# Fitting a minibinder to a GNAT acetyltransferase

This site on the GNAT-family acetyltransferase of Bifidobacterium tsurumiense posed a mixed chemical problem. An acidic helix ran beside hydrophobic side chains and loops with exposed backbone, so a partner had to cover nonpolar surface without stranding polar groups away from water.

The target sequence: MKLLHTERLTLRPWREDDAPTLFALGSEPSIGLNAGWSPIRDIENARDVIESVLSNDFTYAMTLRESDELVGCIALKPVAESVLSLVHKGQIAGLETDELDNLDQTREIGYWLGVPYQGRGLMQEAAEAILRYAFEGLSAPGVWALHEASNRKSERVMEKLGMDGVGMLSHVHMSLLPGEVFWDEHVHFIGRSRWMKNNRIS

The starting 80-residue minibinder: SEEREEARKRLKEQMKEANEALEDGDRKKARRIVKKAAKELLEEGFEGLAEVVELFTKWQPIPPIVLTPENLGKDDDDLF

Modelled complex:
Amino acid sequence: MKLLHTERLTLRPWREDDAPTLFALGSEPSIGLNAGWSPIRDIENARDVIESVLSNDFTYAMTLRESDELVGCIALKPVAESVLSLVHKGQIAGLETDELDNLDQTREIGYWLGVPYQGRGLMQEAAEAILRYAFEGLSAPGVWALHEASNRKSERVMEKLGMDGVGMLSHVHMSLLPGEVFWDEHVHFIGRSRWMKNNRIS
Amino acid sequence: SEEREEARKRLKEQMKEANEALEDGDRKKARRIVKKAAKELLEEGFEGLAEVVELFTKWQPIPPIVLTPENLGKDDDDLF
Repeated sequence: MKLLHTERLTLRPWREDDAPTLFALGSEPSIGLNAGWSPIRDIENARDVIESVLSNDFTYAMTLRESDELVGCIALKPVAESVLSLVHKGQIAGLETDELDNLDQTREIGYWLGVPYQGRGLMQEAAEAILRYAFEGLSAPGVWALHEASNRKSERVMEKLGMDGVGMLSHVHMSLLPGEVFWDEHVHFIGRSRWMKNNRIS
Repeated sequence: SEEREEARKRLKEQMKEANEALEDGDRKKARRIVKKAAKELLEEGFEGLAEVVELFTKWQPIPPIVLTPENLGKDDDDLF
């Protein structure tokens, strides 16, 4: 897995010794509940999550370059089946023919940022690096991002990345949250051609 | 316990296999692996590890799977 660097961040593989900090950041209810999963319960749970969920070739730990402090998570995942289903049902607009022909090669951004580190532009900075890697390193035909419909922080990040709202998943059942929780998710997308046009002067 | 440690190691290998299937575009294979892993862990009494499988389904590009005794064995498409 390739390390990625930004002005303030290193995006690196998750390590077992990240578990105490994953617990400290991920036990905050707003982190998991906004992402659709239960808070991290303890350090043993954090280790299990690192080993079985976060230890793969497309999931990065976000760390500060100067301190090596763990601040969050960002991933460049294979596209979700639910998104492919929307496209096949004709419920997504604005994709070009080559994007439609290569849907299986598209990627999906997933992320969360620890509460103490929010409001500093770090997620935007990490997401820009991930998009560059997707388009320049992997030659992905497009990148998706989803967020709960009322999540203004995530929507603002998508806007700054140039990722257009292209659809919505309605009444998603959030099985890991207490009770019967349903929410709507906005679906955003940016194609390779548009990304290259926006960034060819960089 | 030694039994939990063995289940955890098995889970690690199963999730690696599921991620490989996802990278190959074989989402049906990934879903089968994930459902099998959760079923085994619940039958063995390792509910905490089964919760990790549910988190996997939320973080990875697999449709949500409700992994409770009431929903075990139901088709994921029938849960919406």

All structures and changes in binding described here were computed, and none was measured. Each variant was built on and compared with the incumbent, the best design up to that point. Residues belong to the binder unless marked as the target's.

## Isoleucine in place of Glu51, alanine in place of Val52

This pair of mutations gave a large predicted loss. On the binder's third helix, Glu51 had formed a salt bridge with target Arg41, while Val52 had rested against target Asp48 and Val49. The variant could not be placed reliably, leaving its contacts and each mutation's share unknown.

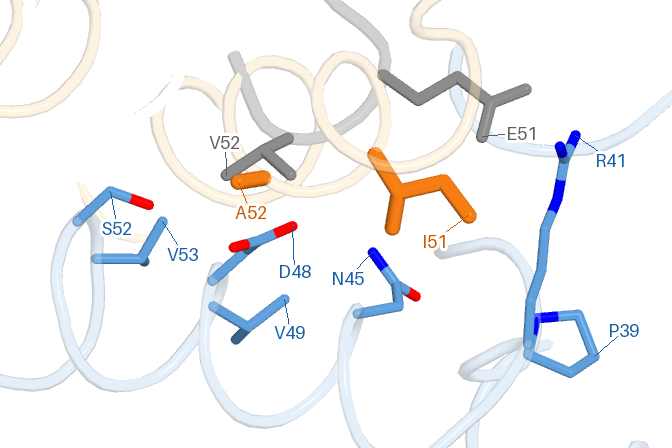
Positions 51 and 52 near target Arg41, Asp48 and Val49, with the old side chains gray, the new isoleucine and alanine orange, and target residues blue. Here and below, any dashes link polar atoms that lie close in one sampled model; a bond that most other predictions lack is treated as absent in the text.

## Serine in place of Leu11

The serine variant underperformed in silico. Leu11 had leaned on target Ser52, whereas the small polar replacement found no lasting partner. The binder shifted and Arg31 lost its salt bridge to target Glu81, suggesting that leucine helped seat the whole binder.

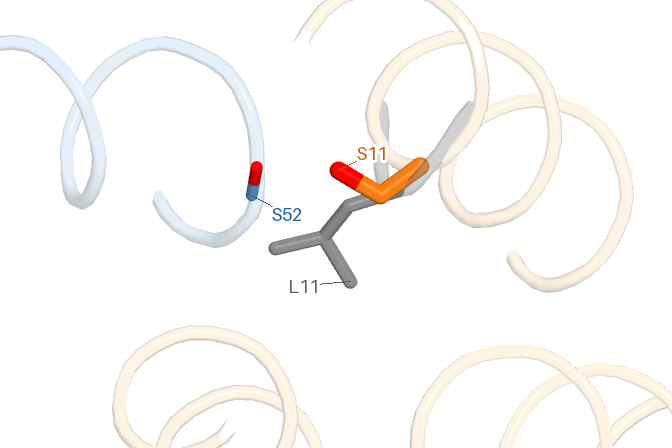
Serine in place of Leu11, with target Ser52.

## Alanine in place of Lys12, histidine in place of Lys58

Replacing both lysines brought a predicted gain, and this variant became the incumbent. Ala12 nestled against target Glu51, which lysine had only grazed. Lys58 had hydrogen-bonded to the backbone of target His173; in a shifted pose, His58 bonded to that of target Ala35 and lay against target Gly36, Trp37 and Leu176. The compact ring may have suited this loop, although neither mutation was tested alone. The Arg31 salt bridge was lost despite the gain.

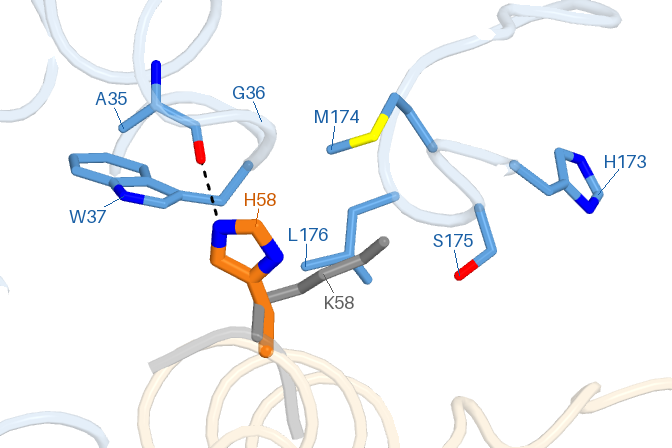
Histidine in place of Lys58, with target Ala35, Gly36, Trp37, His173 and Leu176.

## Isoleucine in place of Ala12, aspartate in place of Glu51

Together these mutations underperformed the new incumbent in silico. Ile12 still touched target Glu51, and Asp51 still paired with target Arg41, so the local contacts explained little. Farther away, Asn19 lost touch with target Phe58.

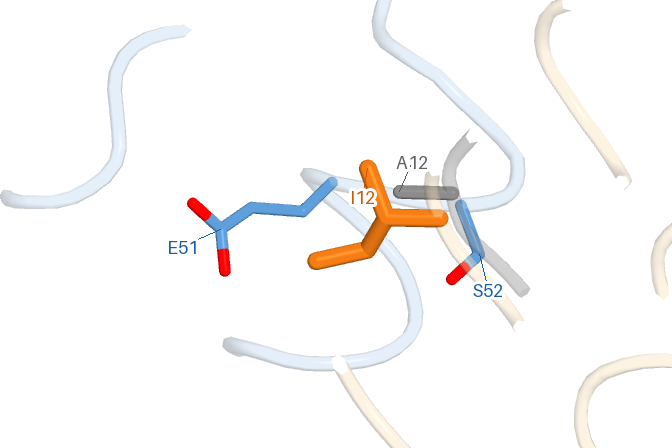
Isoleucine in place of Ala12, with target Glu51 and Ser52.

## Tryptophan in place of Phe56, histidine in place of Pro64

A predicted loss followed these enlargements. Trp56 stayed against target Val53, while His64 turned a glancing contact with target Ser175 into a hydrogen bond and reached target Leu176. The added contacts did not account for the result, though Asn19 again left target Phe58.

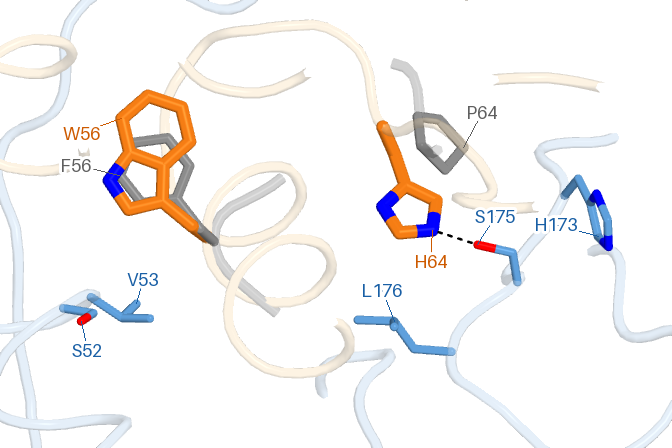
Tryptophan in place of Phe56 and histidine in place of Pro64, with target Val53, Ser175 and Leu176.

## Valine in place of Leu55, lysine in place of Trp59

This variant underperformed by a wide margin in silico. Leu55 had covered target Trp37, Val49 and Val53, but valine scarcely reached the surface. Trp59 had fitted among target Val53, Leu54, Thr59, Cys73, Ala75 and Gly110, with a backbone hydrogen bond to target Lys77. Lysine met only target Trp37 and Val53, and the binder moved. The pair probably hollowed out the interface's hydrophobic centre.

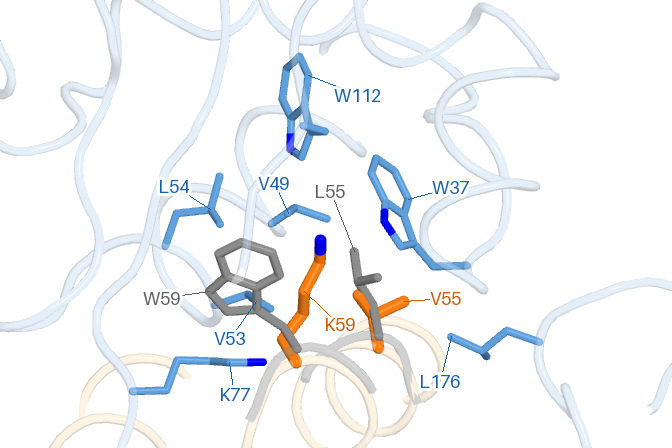
Valine in place of Leu55 and lysine in place of Trp59, with target Trp37, Val53 and Leu54.

## Phenylalanine in place of Leu49, arginine in place of Glu54

These bulkier residues produced a predicted loss. Position 49 remained against target Asp48 and position 54 against target Leu176, so the contacts offered no explanation.

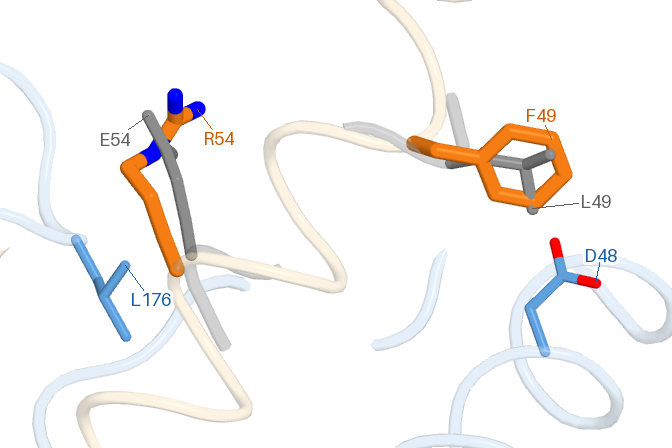
Phenylalanine in place of Leu49 and arginine in place of Glu54, with target Asp48 and Leu176.

## Glutamate in place of Leu55

Glutamate here underperformed in silico. It merely brushed target Trp37, Val49 and Val53, where leucine had sat snugly. A carboxylate is costly to remove from water, which probably made it a poor match for this nonpolar patch.

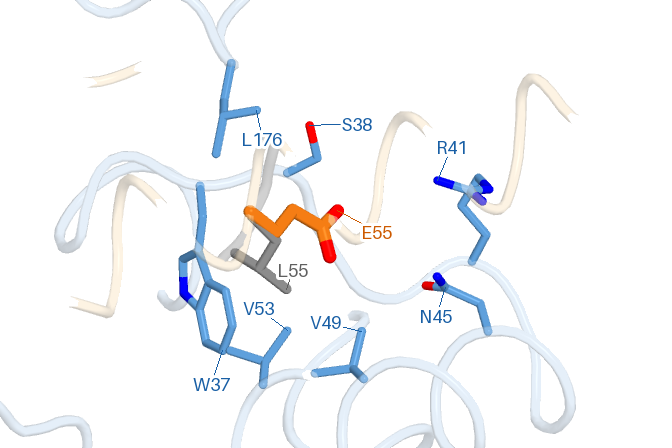
Glutamate in place of Leu55, with target Trp37, Val49 and Val53.

## Valine in place of Phe56, serine in place of Pro64

Shrinking these residues led to a predicted loss. Val56 still met target Val53, Ser64 lost proline's faint contact with target Ser175, and the pose changed. The phenyl ring may have helped set the helix's position, but its role was not isolated.

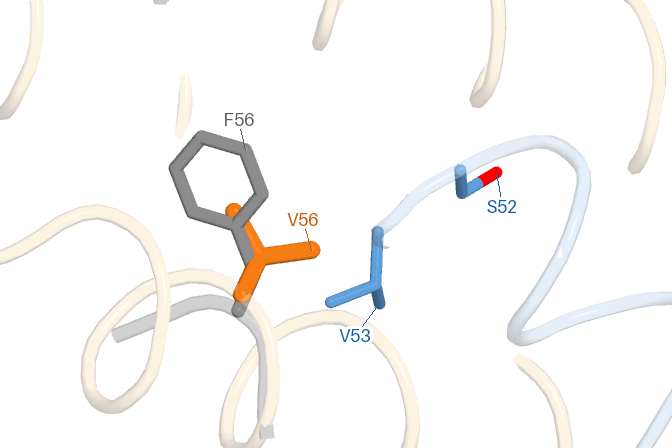
Valine in place of Phe56, with target Ser52 and Val53.

## Lysine in place of Arg8

With lysine here, the predicted loss was large. Arg8 had lain along target Asp48 and formed a salt bridge with target Glu51; the variant had no trustworthy pose. Because the charge was preserved, arginine's reach or its broad, hydrogen-bonding guanidinium group probably mattered.

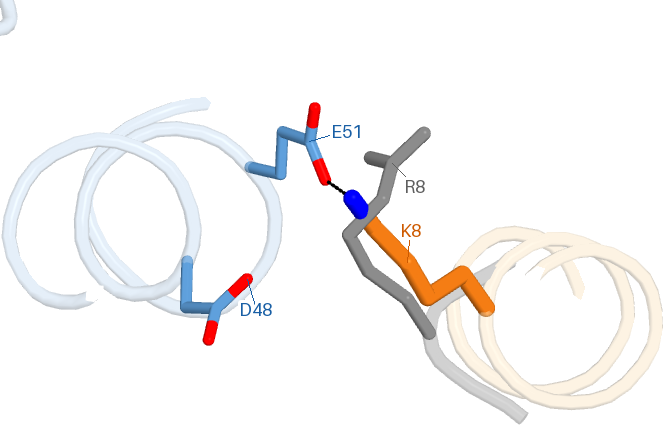
Lysine in place of Arg8, with target Asp48 and Glu51.

## Aspartate in place of Leu49, alanine in place of Glu54

This combination underperformed severely in silico. Where leucine had touched target Asp48, aspartate set one negative charge beside another, and Ala54 hardly reached target Leu176. Repulsion was a plausible contributor, though thinner packing could also have mattered.

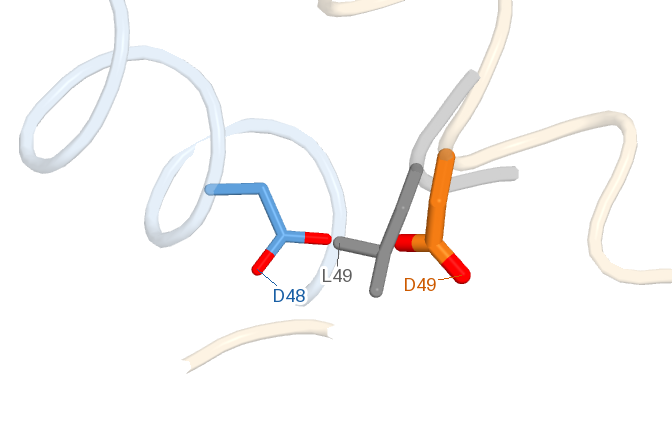
Aspartate in place of Leu49, with target Asp48.

## Isoleucine in place of Leu49, asparagine in place of His58

A large predicted loss accompanied this pair. Leu49 had contacted target Asp48, and His58 had fitted against target Ala35, Gly36 and Trp37. Without a dependable model of the complex, the effects of altered branching and the missing ring remained unclear.

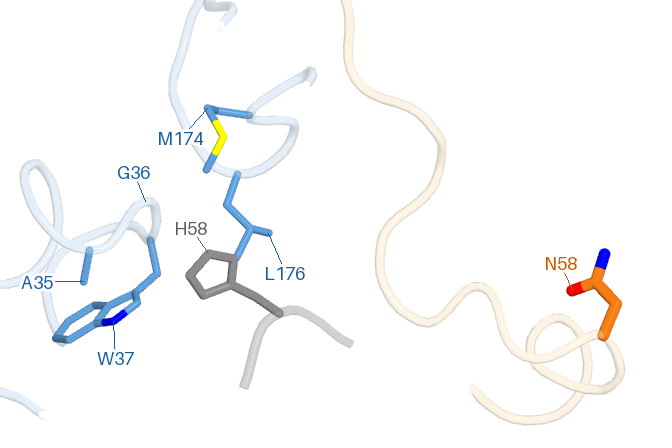
Asparagine in place of His58, overlaid on the incumbent's pose, with target Ala35, Gly36 and Trp37.

## Alanine in place of Val52

Alone, this mutation caused a large predicted loss. Alanine kept the contact with target Asp48 but no longer reached target Val49, suggesting that valine's methyl groups filled an important space. That could have been enough to explain the first variant's result.

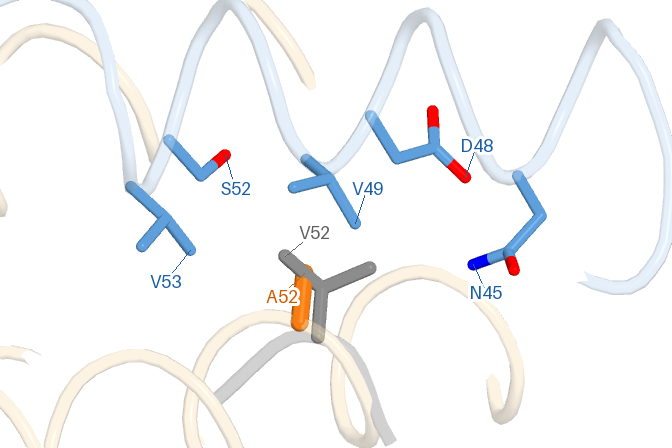
Alanine in place of Val52, with target Asp48 and Val49.

## Methionine in place of both Leu49 and Phe56

The double methionine variant heavily underperformed in silico. Position 49 slipped almost clear of target Asp48, position 56 stayed on target Val53, and the binder shifted. Flexible chains perhaps failed to reproduce the original shapes, despite being hydrophobic.

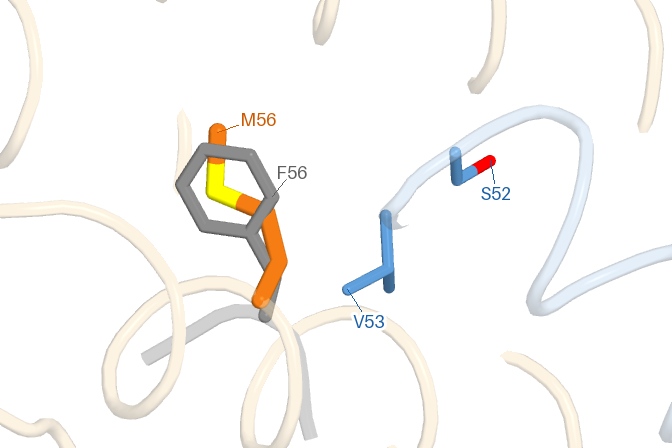
Methionine in place of Phe56, with target Ser52 and Val53.

## Glycine in place of Pro61

Glycine outperformed proline in silico and was carried forward. Pro61 had rested on target Lys77 and Ala80, whereas Gly61 formed a backbone-to-backbone hydrogen bond with target Glu81. Arg31 regained its salt bridge to that glutamate, and Arg27 reached target Leu84. Glycine's flexibility and amide hydrogen, both lacking in proline, probably let the loop settle against the target.

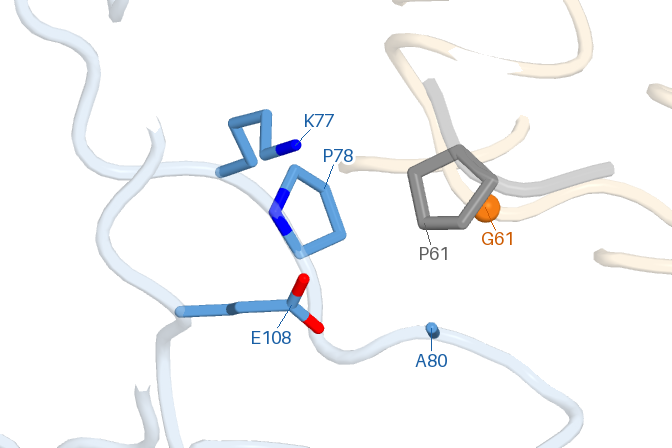
Glycine in place of Pro61, with target Lys77, Pro78 and Ala80.

## Phenylalanine in place of Asn19, isoleucine in place of Glu23

These mutations yielded a predicted gain and a new incumbent. Both original residues had touched target Phe58. Their replacements kept that contact and extended to target Pro78, with Phe19 also meeting target Asn56. Covering this largely nonpolar patch apparently outweighed losing Glu23's salt bridge to target Arg107, although the credit could not be divided.

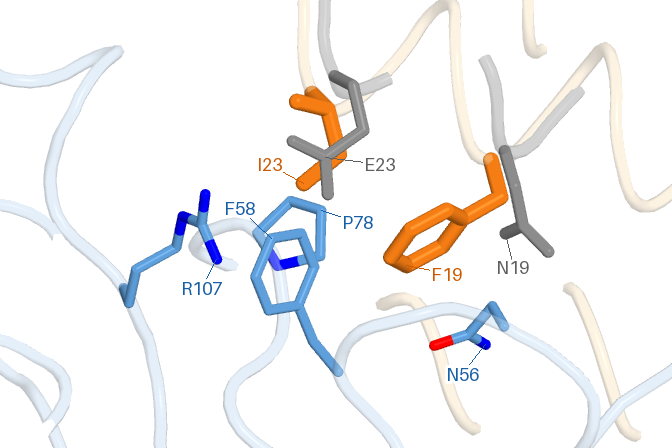
Phenylalanine in place of Asn19 and isoleucine in place of Glu23, with target Asn56, Phe58, Pro78 and Arg107.

## Arginine in place of Leu22, leucine in place of Pro63

This variant roughly matched the incumbent in silico and was not kept. Arg22 retained target Pro78 and bonded to the backbone of target Val79, while Leu63 added a backbone hydrogen bond to target Glu81. However, Arg27 lost its own bond to target Val79 and Phe19 left target Pro78, so the changes may have cancelled.

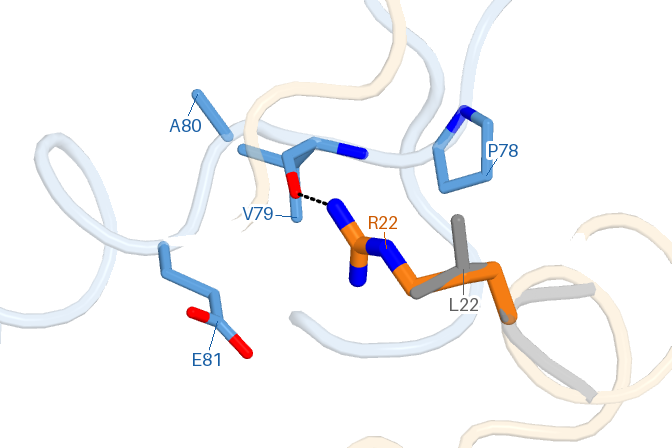
Arginine in place of Leu22, with target Pro78 and Val79.

## Glutamine in place of Gly48, isoleucine in place of Glu54

Predicted binding was essentially unchanged by this pair, and the incumbent stayed. Gln48 and Ile54 firmed up marginal contacts with target Arg41 and Leu176, respectively, but Val52 parted from target Val49, possibly offsetting any benefit.

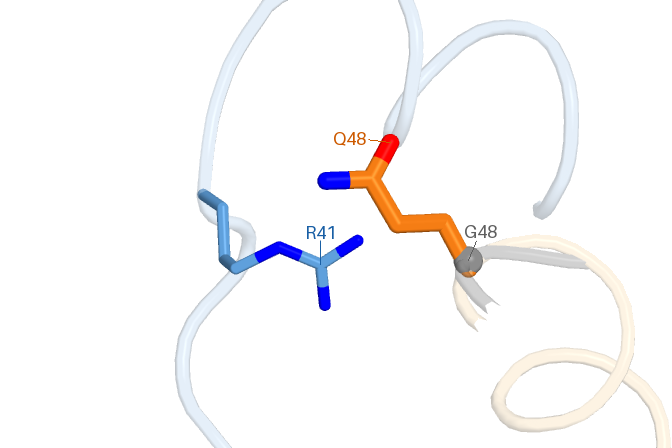
Glutamine in place of Gly48, with target Arg41.

## The resulting design and what the target wanted

The best design carried alanine in place of Lys12, phenylalanine in place of Asn19, isoleucine in place of Glu23, histidine in place of Lys58 and glycine in place of Pro61. It far outperformed the start in silico, with a confidently modelled interface.

Its sequence: SEEREEARKRLAEQMKEAFEALIDGDRKKARRIVKKAAKELLEEGFEGLAEVVELFTHWQGIPPIVLTPENLGKDDDDLF

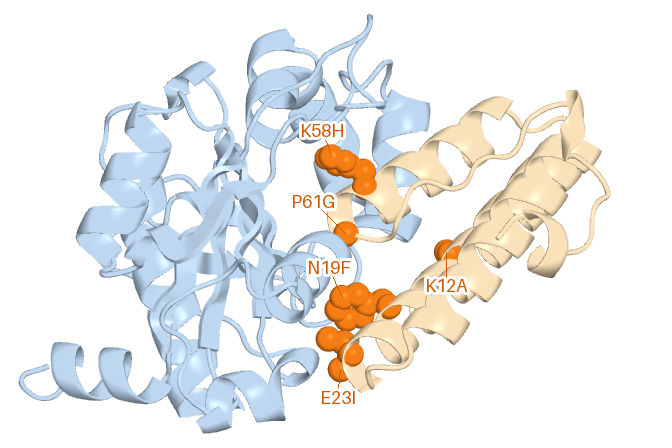
The final complex, with the target pale blue, the binder pale orange and side chains differing from the start as orange spheres.

The predictions favored a closely fitted hydrophobic centre, with Val52, Leu55, Phe56 and Trp59 over target Trp37, Val49 and Val53. Along the target's acidic helix, they preferred arginine at position 8 and leucine at 11 and 49. Around that centre, they favored flexible glycine at 61, histidine at 58 together with alanine at 12, and nonpolar residues at 19 and 23 against target Phe58 and Pro78.

They disfavored shrinking or charging the centre, and a pairing that put an acid beside target Asp48. Preserving charge or hydrophobicity without shape was often insufficient, and extra peripheral contacts brought no predicted gain in the variants that altered positions 22, 48, 63 or 64.